The target is RVIR1_12640, a UPF0102 family protein from Pseudomonadota. The site of interest spans part of a helix, neighboring strands and loops, and the chain's C-terminal tail.

Target sequence: MALISKNLGKQAEDFAYRYLKAQGLCLITRNYACRLGEIDLIMQDKEMLVFVEVRYRQQHRFGHSLETVDAYKQTKLIKTAEYYLQSNPRFAEIPCRFDVLGISAGKPSSLLQKLRPSQHYPAQVEWLKNAFSR

The starting design, a 90-residue minibinder: GATARAKRRFLRIFRRLRRKARAQIGEPPAADDDEDDDASGNVTEADARALRRAYRRYARPLRADGNRPALIALAFDFGYLKQRMLRLLQ

Structure prediction before any mutation:
Amino acid sequence: MALISKNLGKQAEDFAYRYLKAQGLCLITRNYACRLGEIDLIMQDKEMLVFVEVRYRQQHRFGHSLETVDAYKQTKLIKTAEYYLQSNPRFAEIPCRFDVLGISAGKPSSLLQKLRPSQHYPAQVEWLKNAFSR
Amino acid sequence: GATARAKRRFLRIFRRLRRKARAQIGEPPAADDDEDDDASGNVTEADARALRRAYRRYARPLRADGNRPALIALAFDFGYLKQRMLRLLQ
């Protein structure tokens, strides 16, 4: 059960994709990368292109959710998204936004959950739509 | 030219509605907002339609000019404000 932080990031991204797909978004691409940076998920929400940053925390912590994407990371995400759009002209006229999806490992919230043999507590999701702009 | 007029019209509408949306939730005006813009009242469905129309009017000549950097910047501006306005209309 040794977990490497890289493996946890892949698990969190997979979960984020399934969660957003269940919310009705369509996948455009995953793990887009260029010299300017990386974008975890590029999705489409009807007529809007959505650039998603996935954040994973091993433990749920109150008050430390989606506002932790700092200005340096935001700048890199914006530059990477602009490069993507220049490279993919079919999306150049589609409105765009940046979302942050925070995923926390589930933990038992009641005594009854602690008494069950299952260790699969549901992950907690915080989805900040339109989290920042250029 | 026609592109420059479409740009000025879009920016005027965009700044007015951005100020209106920010005022509705108690946020301070953006640094480049004009004090003379009328931002009173809540965001309406008519506001959302006006923004979409201005977006389309500016996007069309940008497409004809092949100006992809400007199209990209417009897509981000429109997407950002549209999403804020949709939340306020709910």

None of these binders has been made or tested, so every structure and binding effect is a prediction.

Suppose we swap in F76W, on the binder's third helix. Is that an upgrade? No, it is a predicted downgrade. Tryptophan's larger ring may be harder to accommodate, but neither version has a reliable placement on the target, so that is a guess.

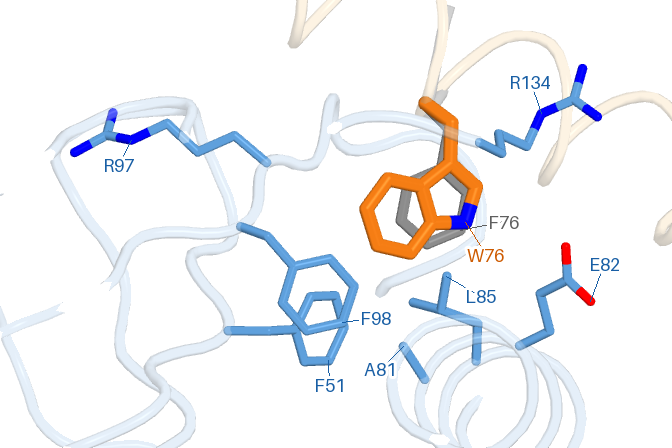
F76W, with the old side chain gray, the new one orange and target residues blue, including Phe51, Leu85, Phe98 and Arg134. These views use one predicted model apiece and draw its polar contacts as dashes; the text counts only contacts that most of the models share.

Should R68G count as a gain-of-binding replacement? No, it is predicted to lose binding. Glycine removes a long, charged side chain and tends to loosen helices. Either could matter in helix 3, though the docking remains too uncertain to tell.

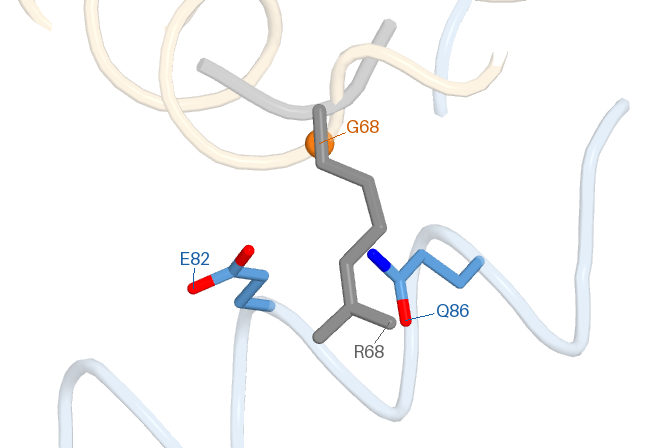
R68G near target Glu82 and Gln86, with the old binder laid onto the new pose.

Is the R68I/D77Q design predicted to bind more strongly? No, it appears to bind more weakly. Helix 3 loses a positive and a negative charge together, and there are no trustworthy contacts to show which replacement is responsible.

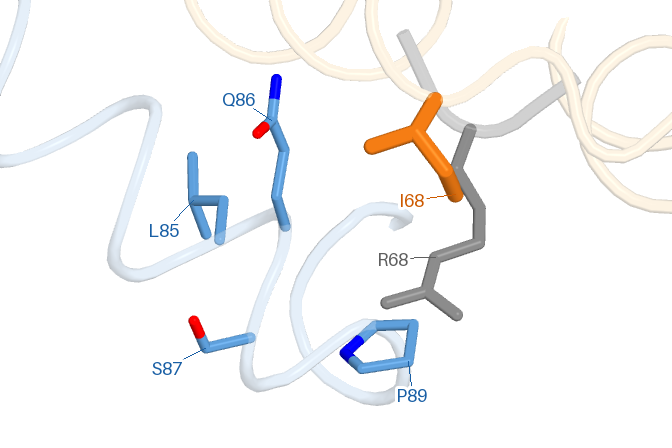
R68I with target Leu85, Gln86, Ser87 and Pro89.

Does R63H undermine the best design so far? Yes, predicted binding falls. Histidine is shorter than arginine and mostly uncharged, so helix 2 may lose some reach toward acidic partners. Again, the modelled complex is too unsettled to confirm it.

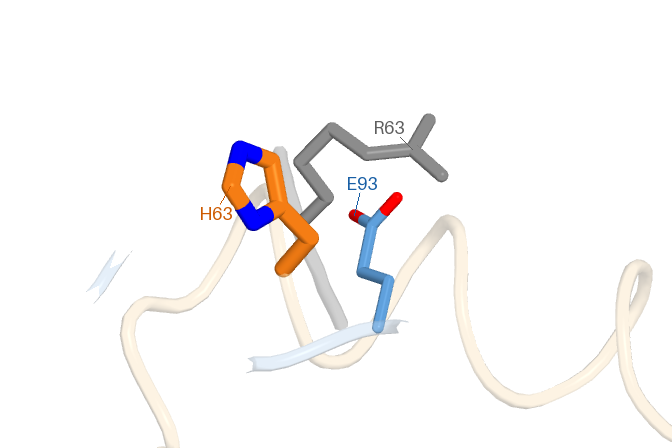
R63H with target Glu93.

Does G79L make the binder hold on better? No, it is expected to bind worse. Leucine usually suits a helix better than glycine, but it needs room that this spot on helix 3 may lack. Still without a dependable pose, we keep the starting design.

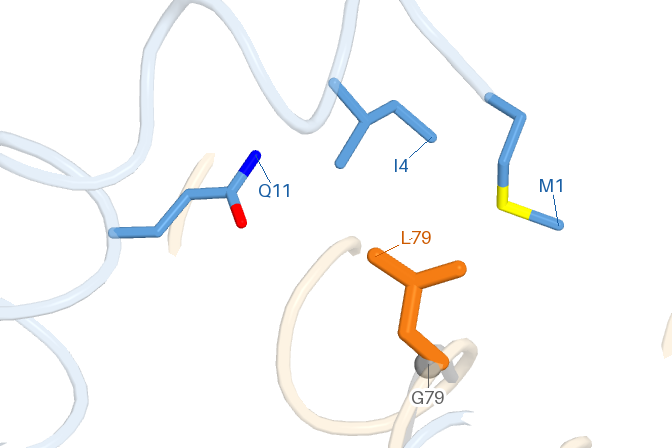
G79L near target Met1, Ile4 and Gln11, with the old binder superimposed on the new pose.

Would swapping in R87E be an upgrade? Yes, a large one by prediction, and it is carried forward. The binder now docks in a well-defined way, with its Glu87, near the end of helix 3, just grazing target Lys129. Removing a positive charge beside that lysine plausibly relieves repulsion, although so light a contact hardly explains the whole gain.

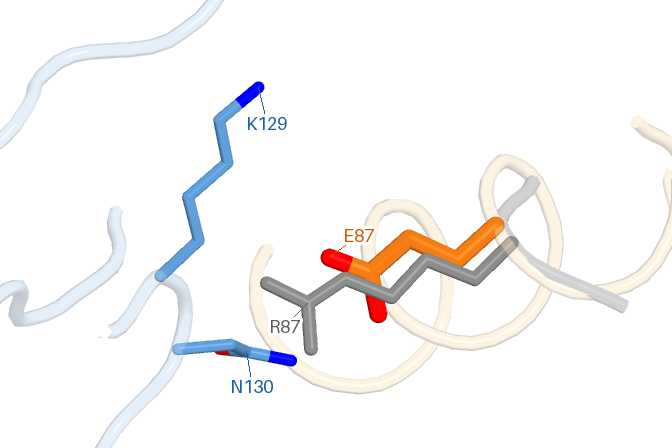
R87E with target Lys129 and Asn130.

Should P61L/F78Y be considered a gain for binding? Yes, computed binding improves, and both replacements stay. Binder Tyr78 rests against target Pro95, as the phenylalanine does, while position 61 makes no lasting target contact in either form. Removing proline may steady helix 2, but the contacts don't explain the gain, and neither replacement can claim it alone.

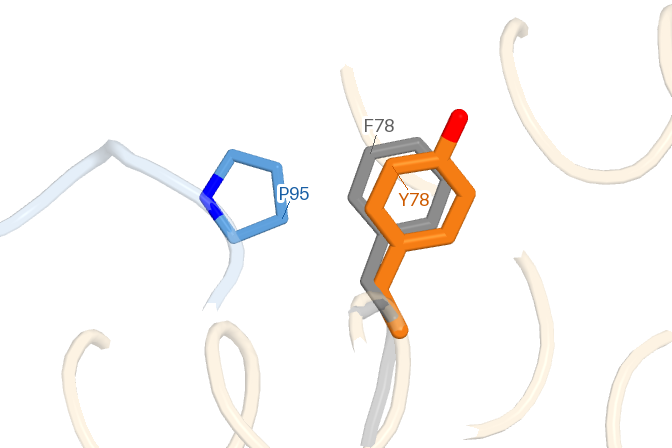
F78Y with target Pro95.

Is the Y55L design predicted to bind more tightly? No, it looks weaker. Tyr55, on the binder's second helix, hydrogen bonds to the backbone of target Glu93. Leucine has no hydroxyl to offer and loses steady contact with the target, which probably accounts for the drop.

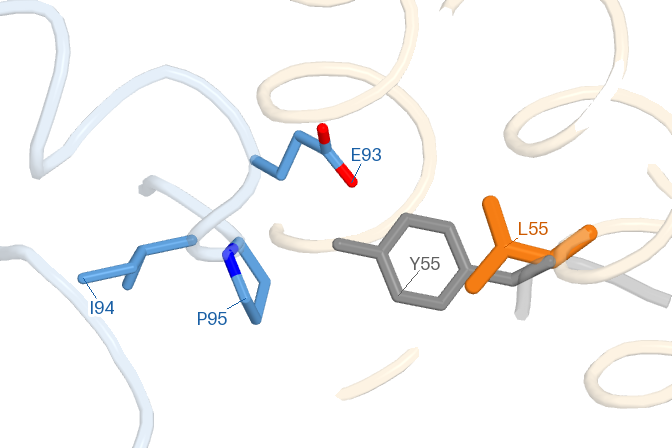
Y55L with target Glu93, Ile94 and Pro95.

Does E87Q undermine what the best design so far does well? No, it keeps pace in the predictions, and Glu87 stays in the binder. Both side chains only brush target Lys129. Since neutral glutamine serves about as well, the earlier gain likely owes more to losing arginine than to adding a negative charge.

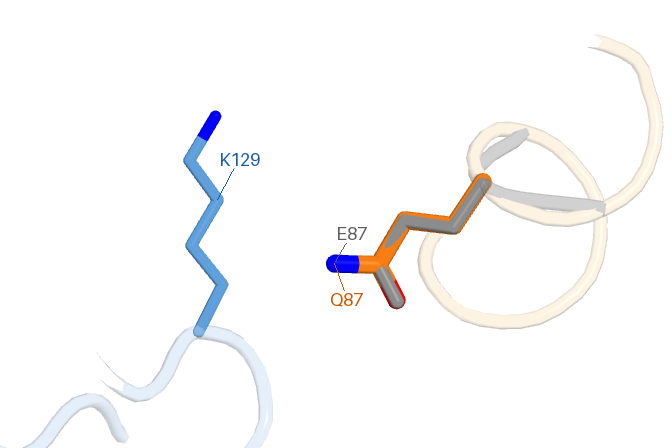
E87Q with target Lys129.

Quick question: does I72L/K82R improve binding? No, predicted binding is far worse. Binder Ile72 nestles against Glu82, Leu85 and Gln86 on the target's helix, and leucine keeps only the latter two. Binder position 82 meets target Met48 as either lysine or arginine.

Meanwhile, binder Arg68 loses its hydrogen bond to the target's Leu85 backbone and its contact with target Pro89. Two conservative replacements seem to disturb the seating of helix 3, though their shares can't be separated.

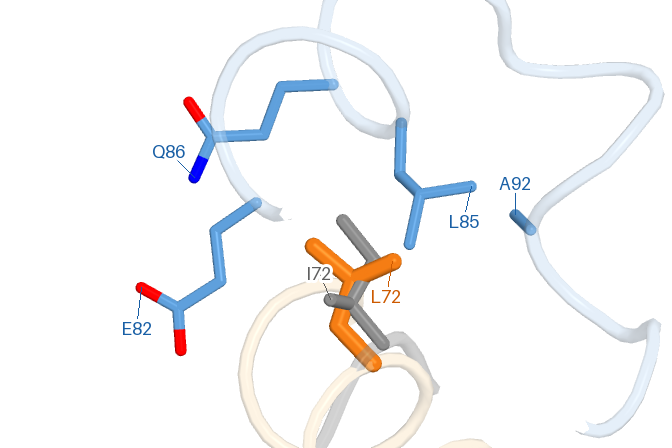
I72L with target Glu82, Leu85, Gln86 and Ala92.

Suppose A75M goes in. Is that an upgrade? Yes, a predicted upgrade, and it becomes the best design so far. This helix 3 position keeps its backbone-to-backbone hydrogen bond with target Cys96, and the long, flexible methionine now lies against target Leu85, Glu93, Ile94 and Cys96. It appears to fill space that alanine leaves empty.

Other binder residues engage more closely too. Arg63 picks up contact with target Ala92, and Arg68 adds hydrogen bonds to the target backbone at Phe91 and Ala92.

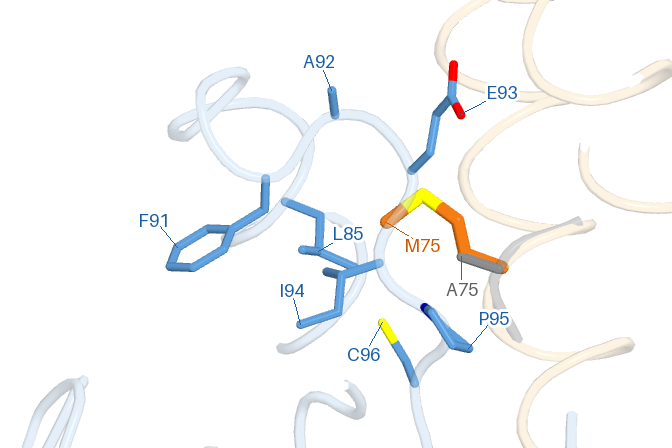
A75M with target Leu85 and the stretch from Phe91 to Cys96.

Does R68S/A73L qualify as a gain-of-binding design? No, it is computed to lose binding. Binder Arg68 hydrogen bonds to the target backbone at Leu85, Phe91 and Ala92 and leans on target Gln86 and Pro89. The much shorter serine keeps none of this, and binder Leu73 only skims target Glu82 and Arg134, where alanine skims Arg134.

Elsewhere, binder Arg18 gains a hold on target Arg134 as binder Phe76 loses its own, and binder Leu71 meets target Glu93. Losing the Arg68 network is the likeliest cause, in keeping with the earlier glycine and isoleucine designs.

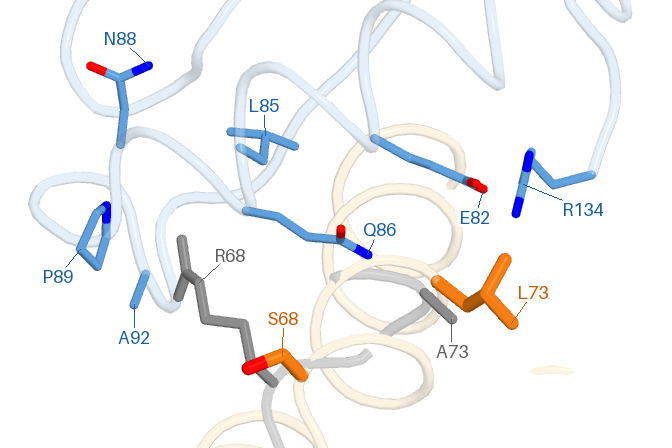
R68S/A73L with target residues including Glu82, Leu85, Gln86, Pro89, Ala92 and Arg134.

Is P69R/G79N predicted to strengthen binding? No, it appears far weaker, and the binder can no longer be placed with confidence. Beforehand, binder Pro69 lightly touches target Gln86, and binder Gly79 grazes target Met48, Pro95 and Cys96. A side chain at 79 might crowd that close approach, which would also fit G79L, but P69R could contribute.

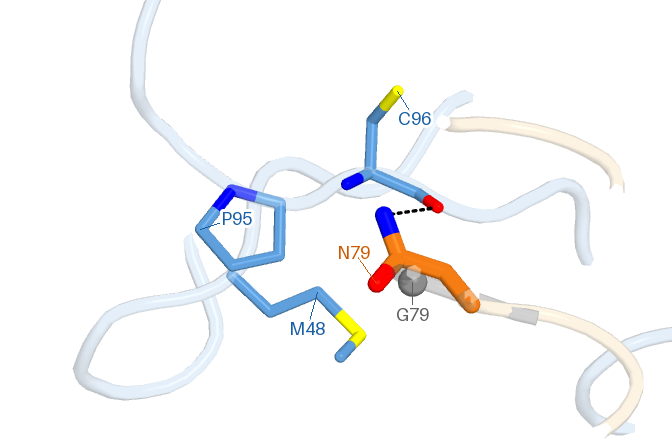
G79N with target Met48, Pro95 and Cys96.

Does F10Y/M75Q undercut the best design so far? No, it keeps pace in predicted binding, without being carried forward. Position 10, on binder helix 1, has no consistent target contact either way. Binder Gln75 gives up methionine's packing against target Leu85 and Cys96, but meets Ala92 and hydrogen bonds to the target backbone at Phe91, Glu93 and Ile94.

Binder Arg68, in turn, trades its bonds to target Phe91 and Ala92 for one to the Gln86 backbone. Gains and losses seem to cancel.

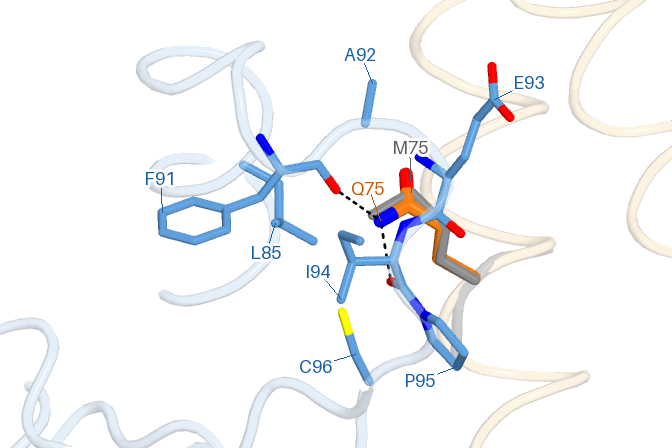
M75Q, from the F10Y/M75Q design, with target Leu85 and Phe91 through Cys96.

Does A73Q make for a better binder? No, expected binding stays about the same, so alanine remains. Glutamine reaches from helix 3 to rest on target Arg134, which alanine scarcely touches. That extra contact, at the very end of the target chain, apparently adds little.

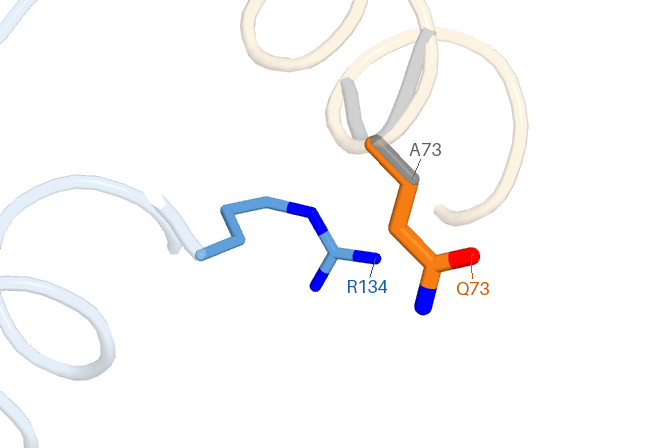
A73Q with target Arg134.

Suppose we swap in M75Q alone. Would that be an upgrade? No, the prediction is more of a wash, and methionine stays. Glutamine again hydrogen bonds to the target backbone at Phe91, Glu93 and Ile94, and binder Leu71 gains contact with Glu93. Against that, position 75 no longer packs against target Leu85 or Cys96, and binder Arg68 loses its bonds to target Phe91 and Ala92. This spot seems to accept either hydrophobic packing or polar bonding.

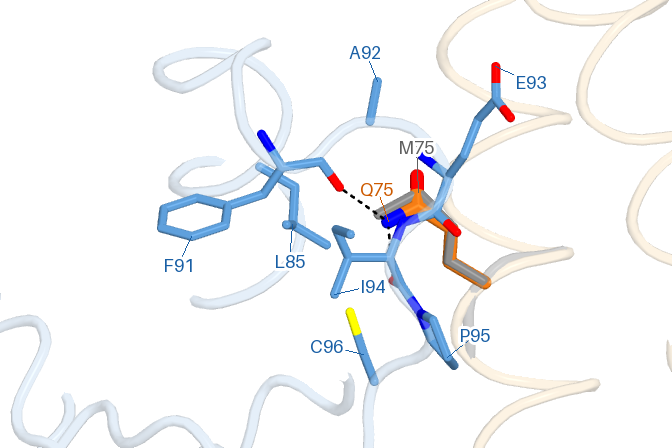
M75Q alone, with target Leu85 and Phe91 through Cys96.

The best design overall carries P61L/A75M/F78Y/R87E. It has a confidently modelled interface and is predicted to bind far better than the start.

Its sequence: GATARAKRRFLRIFRRLRRKARAQIGEPPAADDDEDDDASGNVTEADARALRRAYRRYARLLRADGNRPALIALMFDYGYLKQRMLELLQ

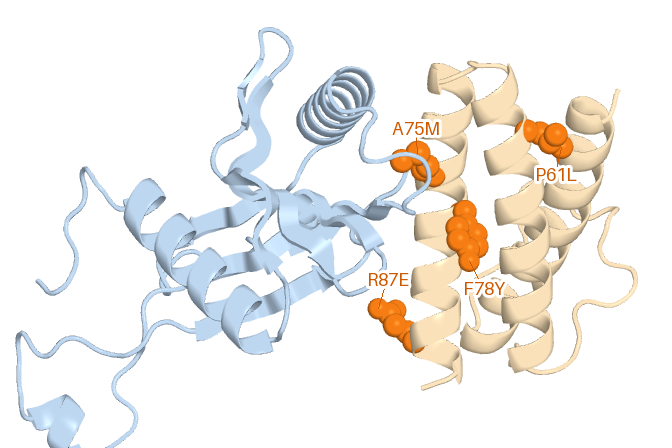
The whole final complex, with the target pale blue, the binder pale orange and side chains that differ from the start as orange spheres.

So what does this target want? The predictions favor a binder whose third helix presents a well-fitted, mostly hydrophobic face: Ile72 against the target's helix, Phe76 against target Phe51, Leu85, Cys96 and Phe98, and an aromatic ring at 78 on target Pro95. Position 75 does best with a long, flexible side chain, methionine or glutamine. Farther along, binder Tyr80 and Gln83 hydrogen bond to target Asn130 and Arg97 respectively, and binder Lys82 lies against target Met48 and Pro95.

Around the target's loop, they favor long hydrogen-bond donors on the binder: Tyr55 and Arg68 for the target backbone, and Arg63 for a salt bridge with target Glu93. Binder position 87 fares better as glutamate or glutamine than as arginine, and Leu61 helps at least in combination with Tyr78. The predictions argue against shortening those donors, adding bulk at 76 or 79, or assuming that a conservative pair like I72L/K82R comes free.